The target is the alkaline proteinase inhibitor from Pseudomonas: MIKTFVRSSCSTWLMAAFLAFFGEITMARSLILTPPEALAGQWRMYPEGANPQVCELELLLQSPRLSGDLACIAGWLGERPANWEPTPDGLWLYGAEGTGIVHFNRQKADRYEVRLKNGKVLVLVRDMP

The starting design is a helical minibinder of 88 residues: SERERLLEIIARRFESFADHYGLSRQEVQQYLQNPGKLQEWVEQHFRYDEQFQQLSEEQKEELFERLRQELQQRYAQRFAQEEQEQQQ

In silico complex, binder last:
Amino acid sequence: MIKTFVRSSCSTWLMAAFLAFFGEITMARSLILTPPEALAGQWRMYPEGANPQVCELELLLQSPRLSGDLACIAGWLGERPANWEPTPDGLWLYGAEGTGIVHFNRQKADRYEVRLKNGKVLVLVRDMP
Amino acid sequence: SERERLLEIIARRFESFADHYGLSRQEVQQYLQNPGKLQEWVEQHFRYDEQFQQLSEEQKEELFERLRQELQQRYAQRFAQEEQEQQQ
């Protein structure tokens, strides 16, 4: 008894394997998070323009908290931040209850920016001596 | 309580994460229905959180279960609201 040739199962199995493989590639290209250690340290926050009031701020690795002139910073943000978190494209500042206040977008390693509702660009830059 | 506050903070952080990256319903469900995926997300984002890192393994397991339930409830409400708005 010679069984006739069967092709369809093999083709379907290969297509399924290809799609799974393709899906892994897509997931591998998603969100690569900046290490918190790369962002921790001293920063300055101010709107672009002539002679802005500059707020000094430290991103602390633990919690992770902010310290510095939080009243100054709240003056620009409209809310007092408590915590921060890196993202693949920048960093978040969060309120004490976990609600996102603002996302700063990375322009380069030492400079992050966000456009406020009033049209001003708020800048966050590394405070390097 | 401190643990209830931590749970609320983590839940809100996840919501902000999902909103910022525009996670689809399916992508959110991958976190909520896969205990390892949600747990890995929390461990990654709260690696330096002192309250979280001081929890015992038993306390972390309880936190993850409560977190999953809380987020499932919040997202069930969100998805129901989205369906209502699309029917208008």
């Amino acid at each position: 008894m010679i069984k006739t040739f069967v092709r369809s199962s093999c083709s379907t199995w290969l297509m399924a394997a290809f799609l799974a493989f393709f899906g892994e590639i897509t997931m591998a290209r998603s969100l690569i998070l900046t290490p918190p250690e790369a962002l921790a340290g001293q920063w300055r926050m101010y709107p672009e323009g002539a002679n802005p009031q500059v707020c000094e701020l430290e991103l602390l690795l633990q919690s992770p908290r902010l310290s510095g002139d939080l009243a100054c910073i709240a003056g620009w943000l409209g809310e007092r931040p408590a915590n921060w978190e890196p993202t693949p494209d920048g960093l978040w500042l969060y309120g004490a209850e976990g609600t996102g206040i603002v996302h700063f977008n990375r322009q380069k390693a030492d400079r992050y920016e966000v456009r406020l509702k009033n049209g001003k660009v708020l800048v966050l830059v590394r405070d390097m001596p | 309580s401190e643990r209830e506050r931590l749970l609320e903070i983590i839940a809100r952080r996840f919501e902000s994460f999902a909103d910022h990256y525009g996670l689809s319903r399916q992508e959110v469900q991958q976190y909520l229905q896969n205990p390892g995926k949600l747990q890995e997300w929390v461990e990654q984002h709260f690696r330096y959180d002192e309250q979280f890192q001081q929890l015992s393994e038993e306390q972390k397991e309880e936190l993850f279960e409560r977190l999953r339930q809380e987020l499932q409830q919040r997202y069930a409400q969100r998805f129901a609201q989205e369906e209502q708005e699309q029917q208008q």

The site combines target strand residues E85, W92, Y94 and H103 with loops at L61–S63, T87–D89 and A96–G100, and a partly helical stretch holding L31, L33, P36 and E37. It offers acidic groups, hydrophobic surfaces and exposed backbone. The binder meets it mainly with helix 1, helix 3 and the loop after helix 3.

Every structure and effect described here comes from computation, not measurement. Each round mutates the best binder so far, called the reference.

## Round 1: R5P+R13W+F17T+Y48Q

Binder R5 grazes target A96, R13 pairs with target E85 and rests on Y94, and F17 has no stable contact. Binder Y48 lies against target P36 and L61 and hydrogen-bonds to E37 and S63.

In this variant, predicted recognition of the target is far poorer than in the reference. No reliable pose emerges. Lost polar bonds and a proline in helix 1 are plausible causes, but cannot be separated.

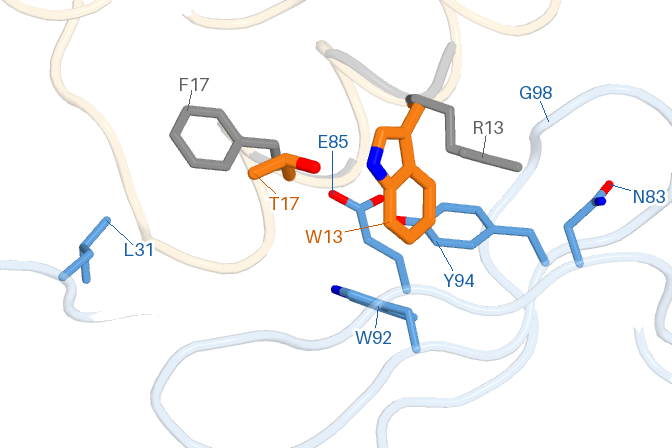
R13W and F17T overlaid on the reference pose near target L31, E85 and Y94, with old side chains gray, new ones orange and target residues blue. Throughout, dashed lines are the polar contacts of just the one model drawn; the description keeps to bonds found in a majority of the models.

## Round 2: R5I+R12M+F17M

In binder helix 1, R5 brushes target A96, R12 lies against target E97 and G98, and F17 has no steady partner.

The combination is predicted to impair binding, and its placement is uncertain. Removing two arginines may weaken attraction to this acidic site.

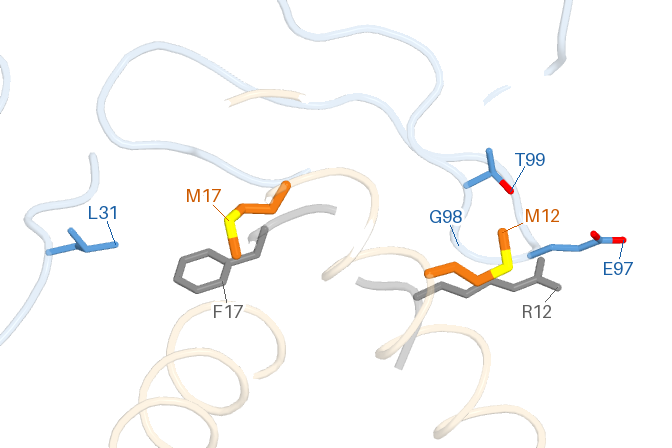
R12M and F17M with target L31, E97, G98 and T99.

## Round 3: K37R

K37, in binder helix 3, makes no lasting contact with the target.

Built from the reference, the variant is modelled as neither stronger nor weaker. Arginine keeps the charge and likewise finds no partner, so the mutation is set aside.

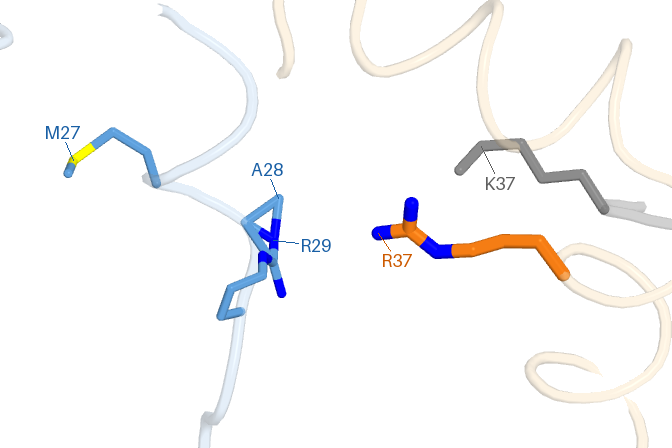
K37R with target M27, A28 and R29.

## Round 4: R13Q+Q26E+E57P+Y75F

Binder R13 contacts target E85 and Y94. Q26 in binder helix 2, and E57 and Y75 in helix 5, have no stable contacts.

The prediction is a far poorer binder than the reference, with no dependable pose. Glutamine cannot form the salt bridge, making R13Q the natural suspect, although the other mutations may contribute.

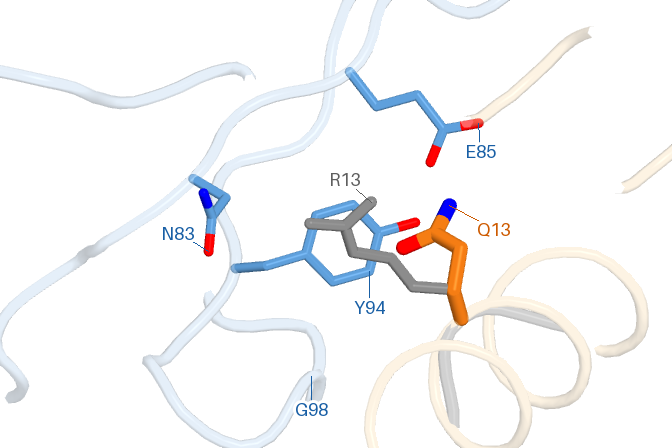
R13Q overlaid on the reference pose, with target N83, E85, Y94 and G98.

## Round 5: R5H+H20W+Q44K+D49G

Binder H20 sits against target W92 and H103, and binder Q44 against target L33. Binder R5 and D49 lightly touch target A96 and S63, respectively.

In this variant, computed recognition is poorer than in the reference, and the new contacts are unresolved. Tryptophan might crowd its aromatic neighbours, or glycine might loosen the binder's loop.

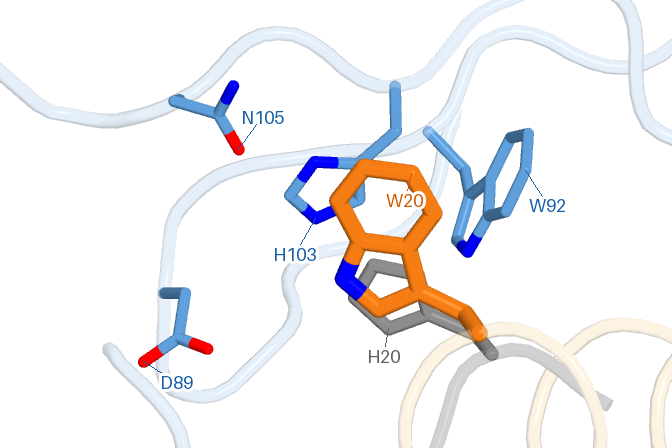
H20W with target D89, W92, H103 and N105.

## Round 6: S16A

S16, in binder helix 1, skims target W92, Y94, G98 and G100.

The mutation leaves predicted binding about the same and is not kept. Alanine still brushes both rings, suggesting that the hydroxyl adds little. Binder R5 gains a salt bridge to target E97, and binder H45 meets target L33, without evident benefit.

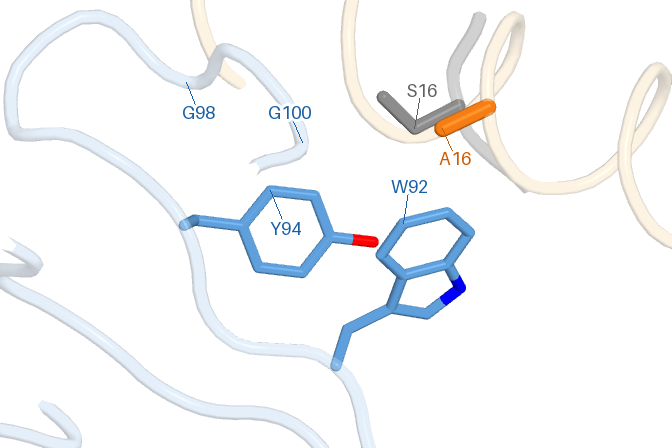
S16A with target W92, Y94, G98 and G100.

## Round 7: R12I+E50D+E70R

Binder R12 rests on target E97 and G98. E50, in binder helix 4, grazes target Q62 and S63, while binder E70 in helix 5 has no steady contact.

Built from the reference, this variant is the stronger predicted binder and replaces it. Binder D50 hydrogen-bonds to target Q62 and S63, I12 only brushes target E97–T99, and R70 stays free. Binder H45 also gains packing against target L33. The shorter acid may suit the target loop better, but no mutation is isolated.

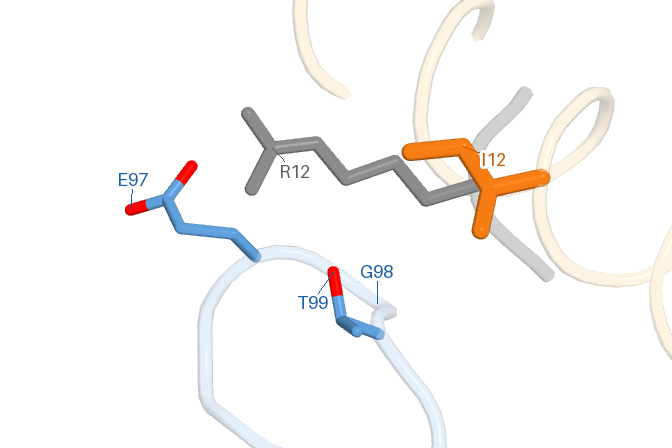
R12I with target E97, G98 and T99.

## Round 8: R5A+F17N+Y21L+D49E

In the new reference, binder R5 bonds to target A96 and E97, F17 rests on target L31, and D49 grazes target S63. Binder Y21 lies against target L31, P88 and D89, with hydrogen bonds to R29, T87 and D89.

The expected result is a far poorer binder, which cannot be placed reliably. Several helix 1 contacts are altered together, and their costs may accumulate.

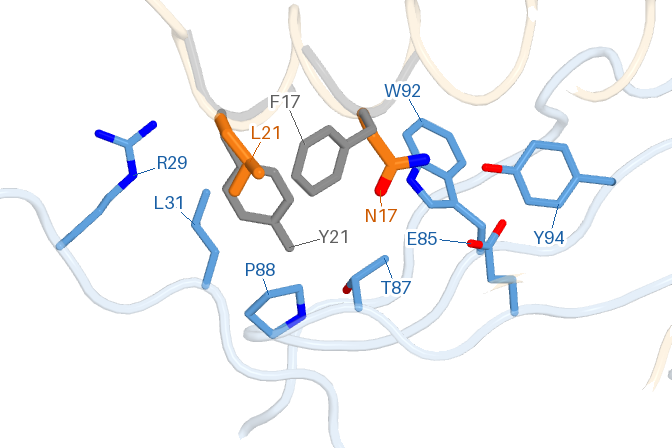
Y21L and F17N overlaid on the reference pose, with target R29, L31, T87 and P88.

## Round 9: R13I

R13, in binder helix 1, forms a salt bridge with target E85 and leans on Y94.

In the R13I variant, predicted recognition is poorer than in the reference. No trustworthy pose results, but this mutation stands alone. Isoleucine offers hydrophobic surface without arginine's reach or charge, so those properties probably matter here.

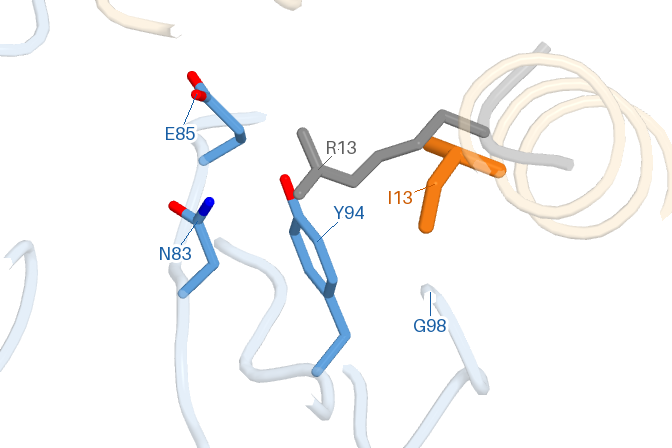
R13I with target N83, E85, Y94 and G98.

## Round 10: F46Y

F46, in binder helix 3, has no persistent contact with the target.

F46Y deserves attention because it greatly improves predicted binding, and it becomes the reference. Tyrosine makes no steady contact either. Elsewhere, binder R13 gains a hydrogen bond to the backbone of target G98, and binder H45 loses its packing against target E85. An indirect effect on the binder's shape is possible, but the contacts do not explain so large a gain.

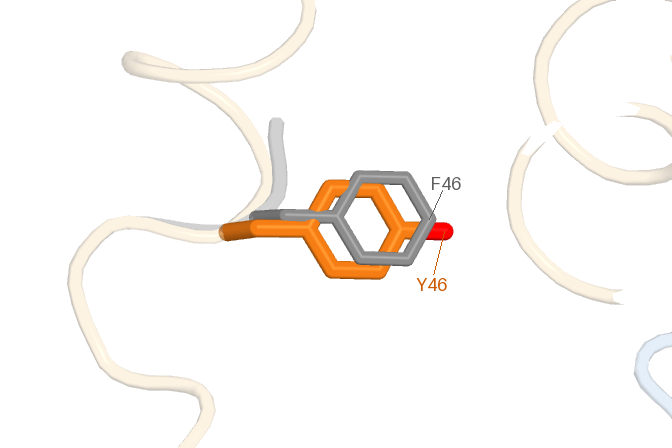
F46Y, with no target residue near enough to draw.

## Round 11: I9V+I12S+Y48W

Binder I9 and I12 cover target G98. Binder Y48 fits against target P36, E37 and L61, hydrogen-bonds to E37, and pairs backbone to backbone with S63.

This variant is modelled as much weaker than the reference, with no settled pose. Smaller side chains may uncover the glycine, while tryptophan is bulkier than tyrosine and lacks its hydroxyl. Either could matter.

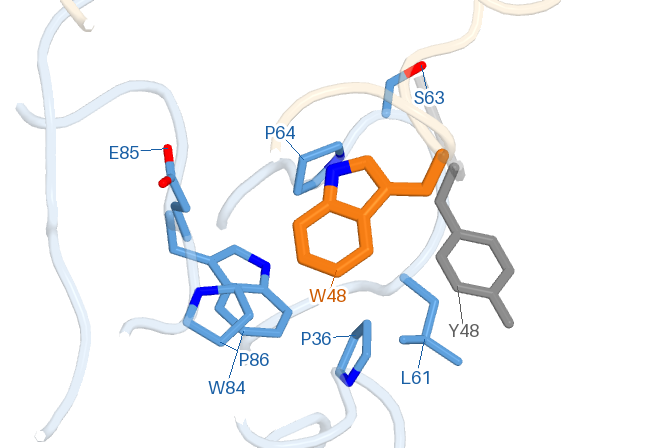
Y48W with target P36, L61, S63 and W84.

## Round 12: Y21N

Y21, in binder helix 1, rests on target L31, P88 and D89 and hydrogen-bonds to T87 and D89.

With Y21N, the binder is predicted to be far poorer than the reference, and its position is uncertain. Asparagine can form hydrogen bonds, but is probably too short and polar to replace the ring's packing.

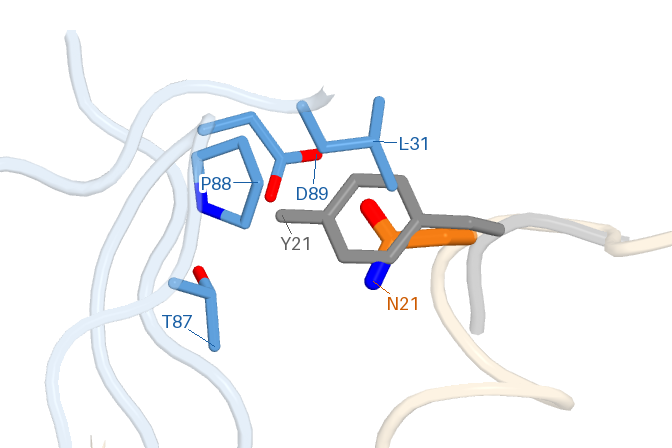
Y21N with target L31, T87, P88 and D89.

## Round 13: G22E+K37R+E57P+Q59E

Binder G22 lies in a loop, K37 in helix 3, and E57 and Q59 in helix 5. None steadily touches the target.

In this variant, predicted recognition improves over the reference, and all four mutations are carried forward. The new residues also lack stable contacts, leaving the gain unexplained. K37R alone was neutral earlier, which points toward the others or the combination.

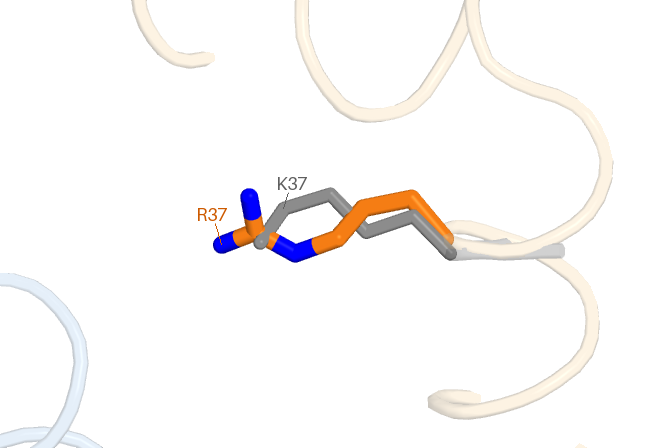
K37R, with no target residue within drawing range.

## Round 14: Y21L

Binder Y21 still contacts target L31 and P88 and hydrogen-bonds to T87 and D89, including the latter's backbone.

Y21L hardly moves predicted binding, and the reference keeps tyrosine. Leucine loses the hydrogen bonds but stays against target P88, while binder H20 gains contact with target D89. Compared with asparagine, tested on an earlier reference, this suggests that hydrophobic packing matters more here than hydrogen bonding.

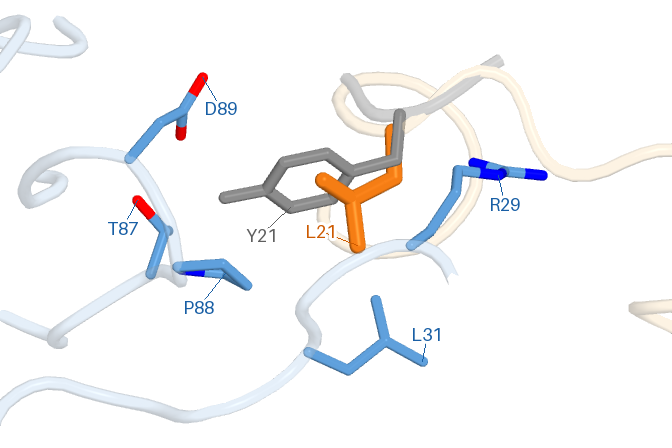
Y21L with target L31, T87, P88 and D89.

## Round 15: I12N+H20Y+Y48D

Binder I12 covers target G98, and H20 lies against target W92 and H103, hydrogen-bonding to the latter. Binder Y48 engages target P36, E37 and L61–S63.

Built from the reference, the variant is computed to be much the weaker binder and has no reliable pose. Aspartate would remove a ring and put negative charge near target E37, a plausible but unisolated cause.

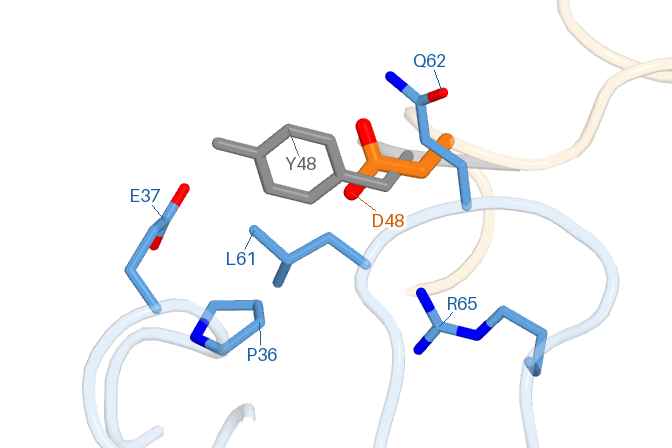
Y48D with target P36, E37, L61 and Q62.

## Round 16: L7A+I12N+S16T+D50E

Binder L7 and S16 have no steady contacts in this reference. Binder I12 rests on target G98, and D50 now only grazes target Q62 and S63.

The prediction is a far poorer binder. Yet new hydrogen bonds appear, from binder N12 to the target's E97 backbone, T16 to its G100 backbone, and E50 to its Q62. Binder T16 also meets target W92 and Y94. Meanwhile, binder R5 loses its bond to target A96, I9 leaves target G98, and R13 now bonds to that glycine through its own backbone. Helix 1 may be seated less well despite the added bonds.

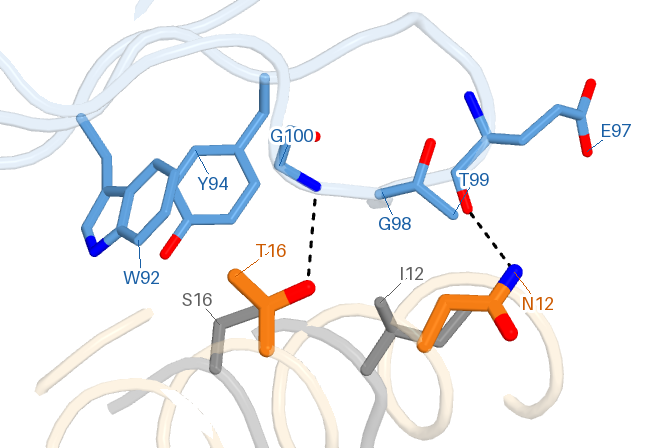
I12N and S16T with target W92, Y94 and E97–G100.

## Round 17: R5I

R5, early in binder helix 1, hydrogen-bonds to the backbone of target A96.

In the R5I variant, modelled recognition is poorer than in the reference. Isoleucine makes no stable contact. Its side chain cannot donate a hydrogen bond and carries no charge to complement the acidic loop, which likely explains the loss.

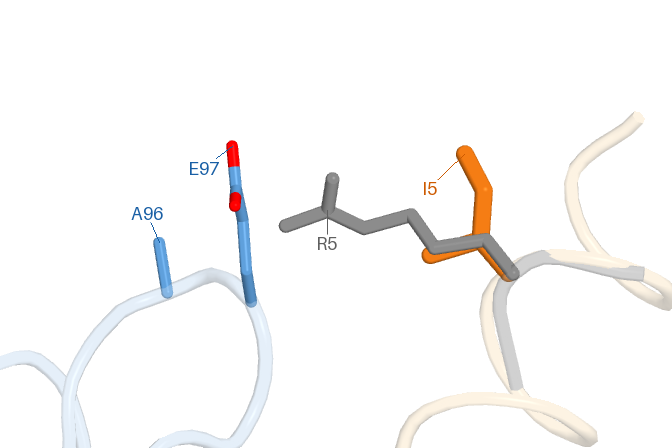
R5I with target A96 and E97.

## Round 18: Y21W+L23F+Q44T

Binder Y21 engages target L31 and T87–D89, binder loop residue L23 brushes target L31, and binder Q44 rests on target L33.

Together these mutations sharply impair predicted binding. Binder W21 stays against target P88 and D89 and bonds through its backbone to R29, but loses tyrosine's hydrogen bonds. Binder F23 grazes target R29, and T44 retains target L33. Leucine tolerated losing those bonds, so added bulk may be the problem. Consistent with a shifted fit, binder I9 and Y48 lose contact with target G98 and Q62, respectively.

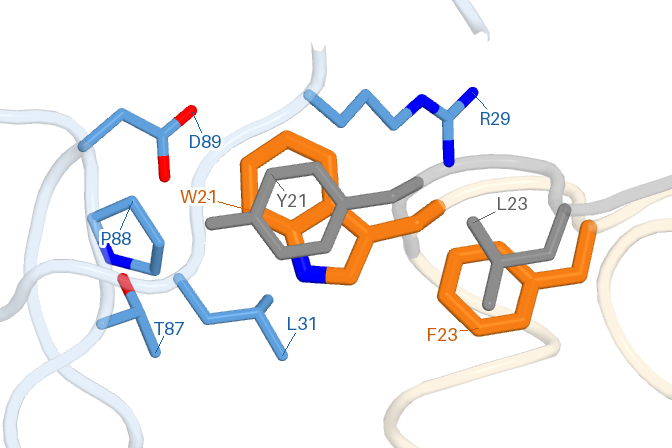
Y21W and L23F with target R29, L31, P88 and D89.

## Round 19: R5K+R13M+Y21L

Binder R5 bonds to target A96, R13 engages target E85, Y94 and G98, and Y21 contacts target L31 and T87–D89.

This binder is expected to be far poorer than the reference, and its contacts cannot be assigned. Since Y21L alone was neutral, suspicion falls on the arginine replacements, particularly uncharged methionine, although the mutations may interact.

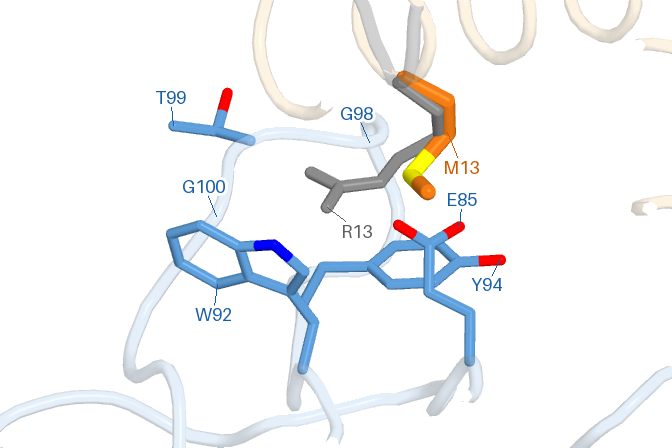
R13M overlaid on the reference pose, with target E85, W92, Y94 and G98.

## The final design

The best design is the reference established in round 13: SERERLLEIIAIRFESFADHYELSRQEVQQYLQNPGRLQEWVEQHYRYDDQFQQLSPEEKEELFERLRQRLQQRYAQRFAQEEQEQQQ

It carries R12I+E50D+E70R, F46Y and G22E+K37R+E57P+Q59E. It is predicted to bind far better than the start, with a confidently modelled interface.

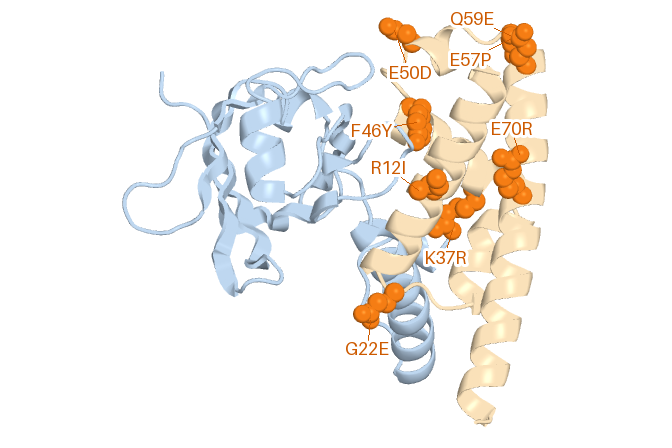
The final complex, with the target pale blue, the binder pale orange and side chains that differ from the start as orange spheres.

## What the predictions favor

Along binder helix 1, the predictions favor arginine at 5, reaching the target's A96 backbone, and at 13, joining target E85, Y94 and G98. Binder position 21 needs hydrophobic surface against target P88, which tyrosine or leucine supplies. Single mutations support each of these preferences. Binder position 16 accepts the small residues serine and alanine.

Other preferences rest on combined mutations and are less certain: binder isoleucines at 9 and 12 over target G98, F17 against target L31, H20 beside target W92 and H103, and Y48 among target P36, E37 and L61–S63. Binder Q44 and H45 also cover target L33, and binder R47 forms a salt bridge with target E37. Tyrosine is strongly favored over phenylalanine at binder position 46, despite making no steady target contact.

The predictions argue against replacing R5 or R13 with a hydrophobic residue and against a short polar residue at 21. More tentatively, they disfavor replacing Y48 or adding bulk at binder positions 20, 21 and 23. Extra hydrogen bonds alone do not ensure better predicted binding, and keeping helix 1 well seated on the target appears to matter more.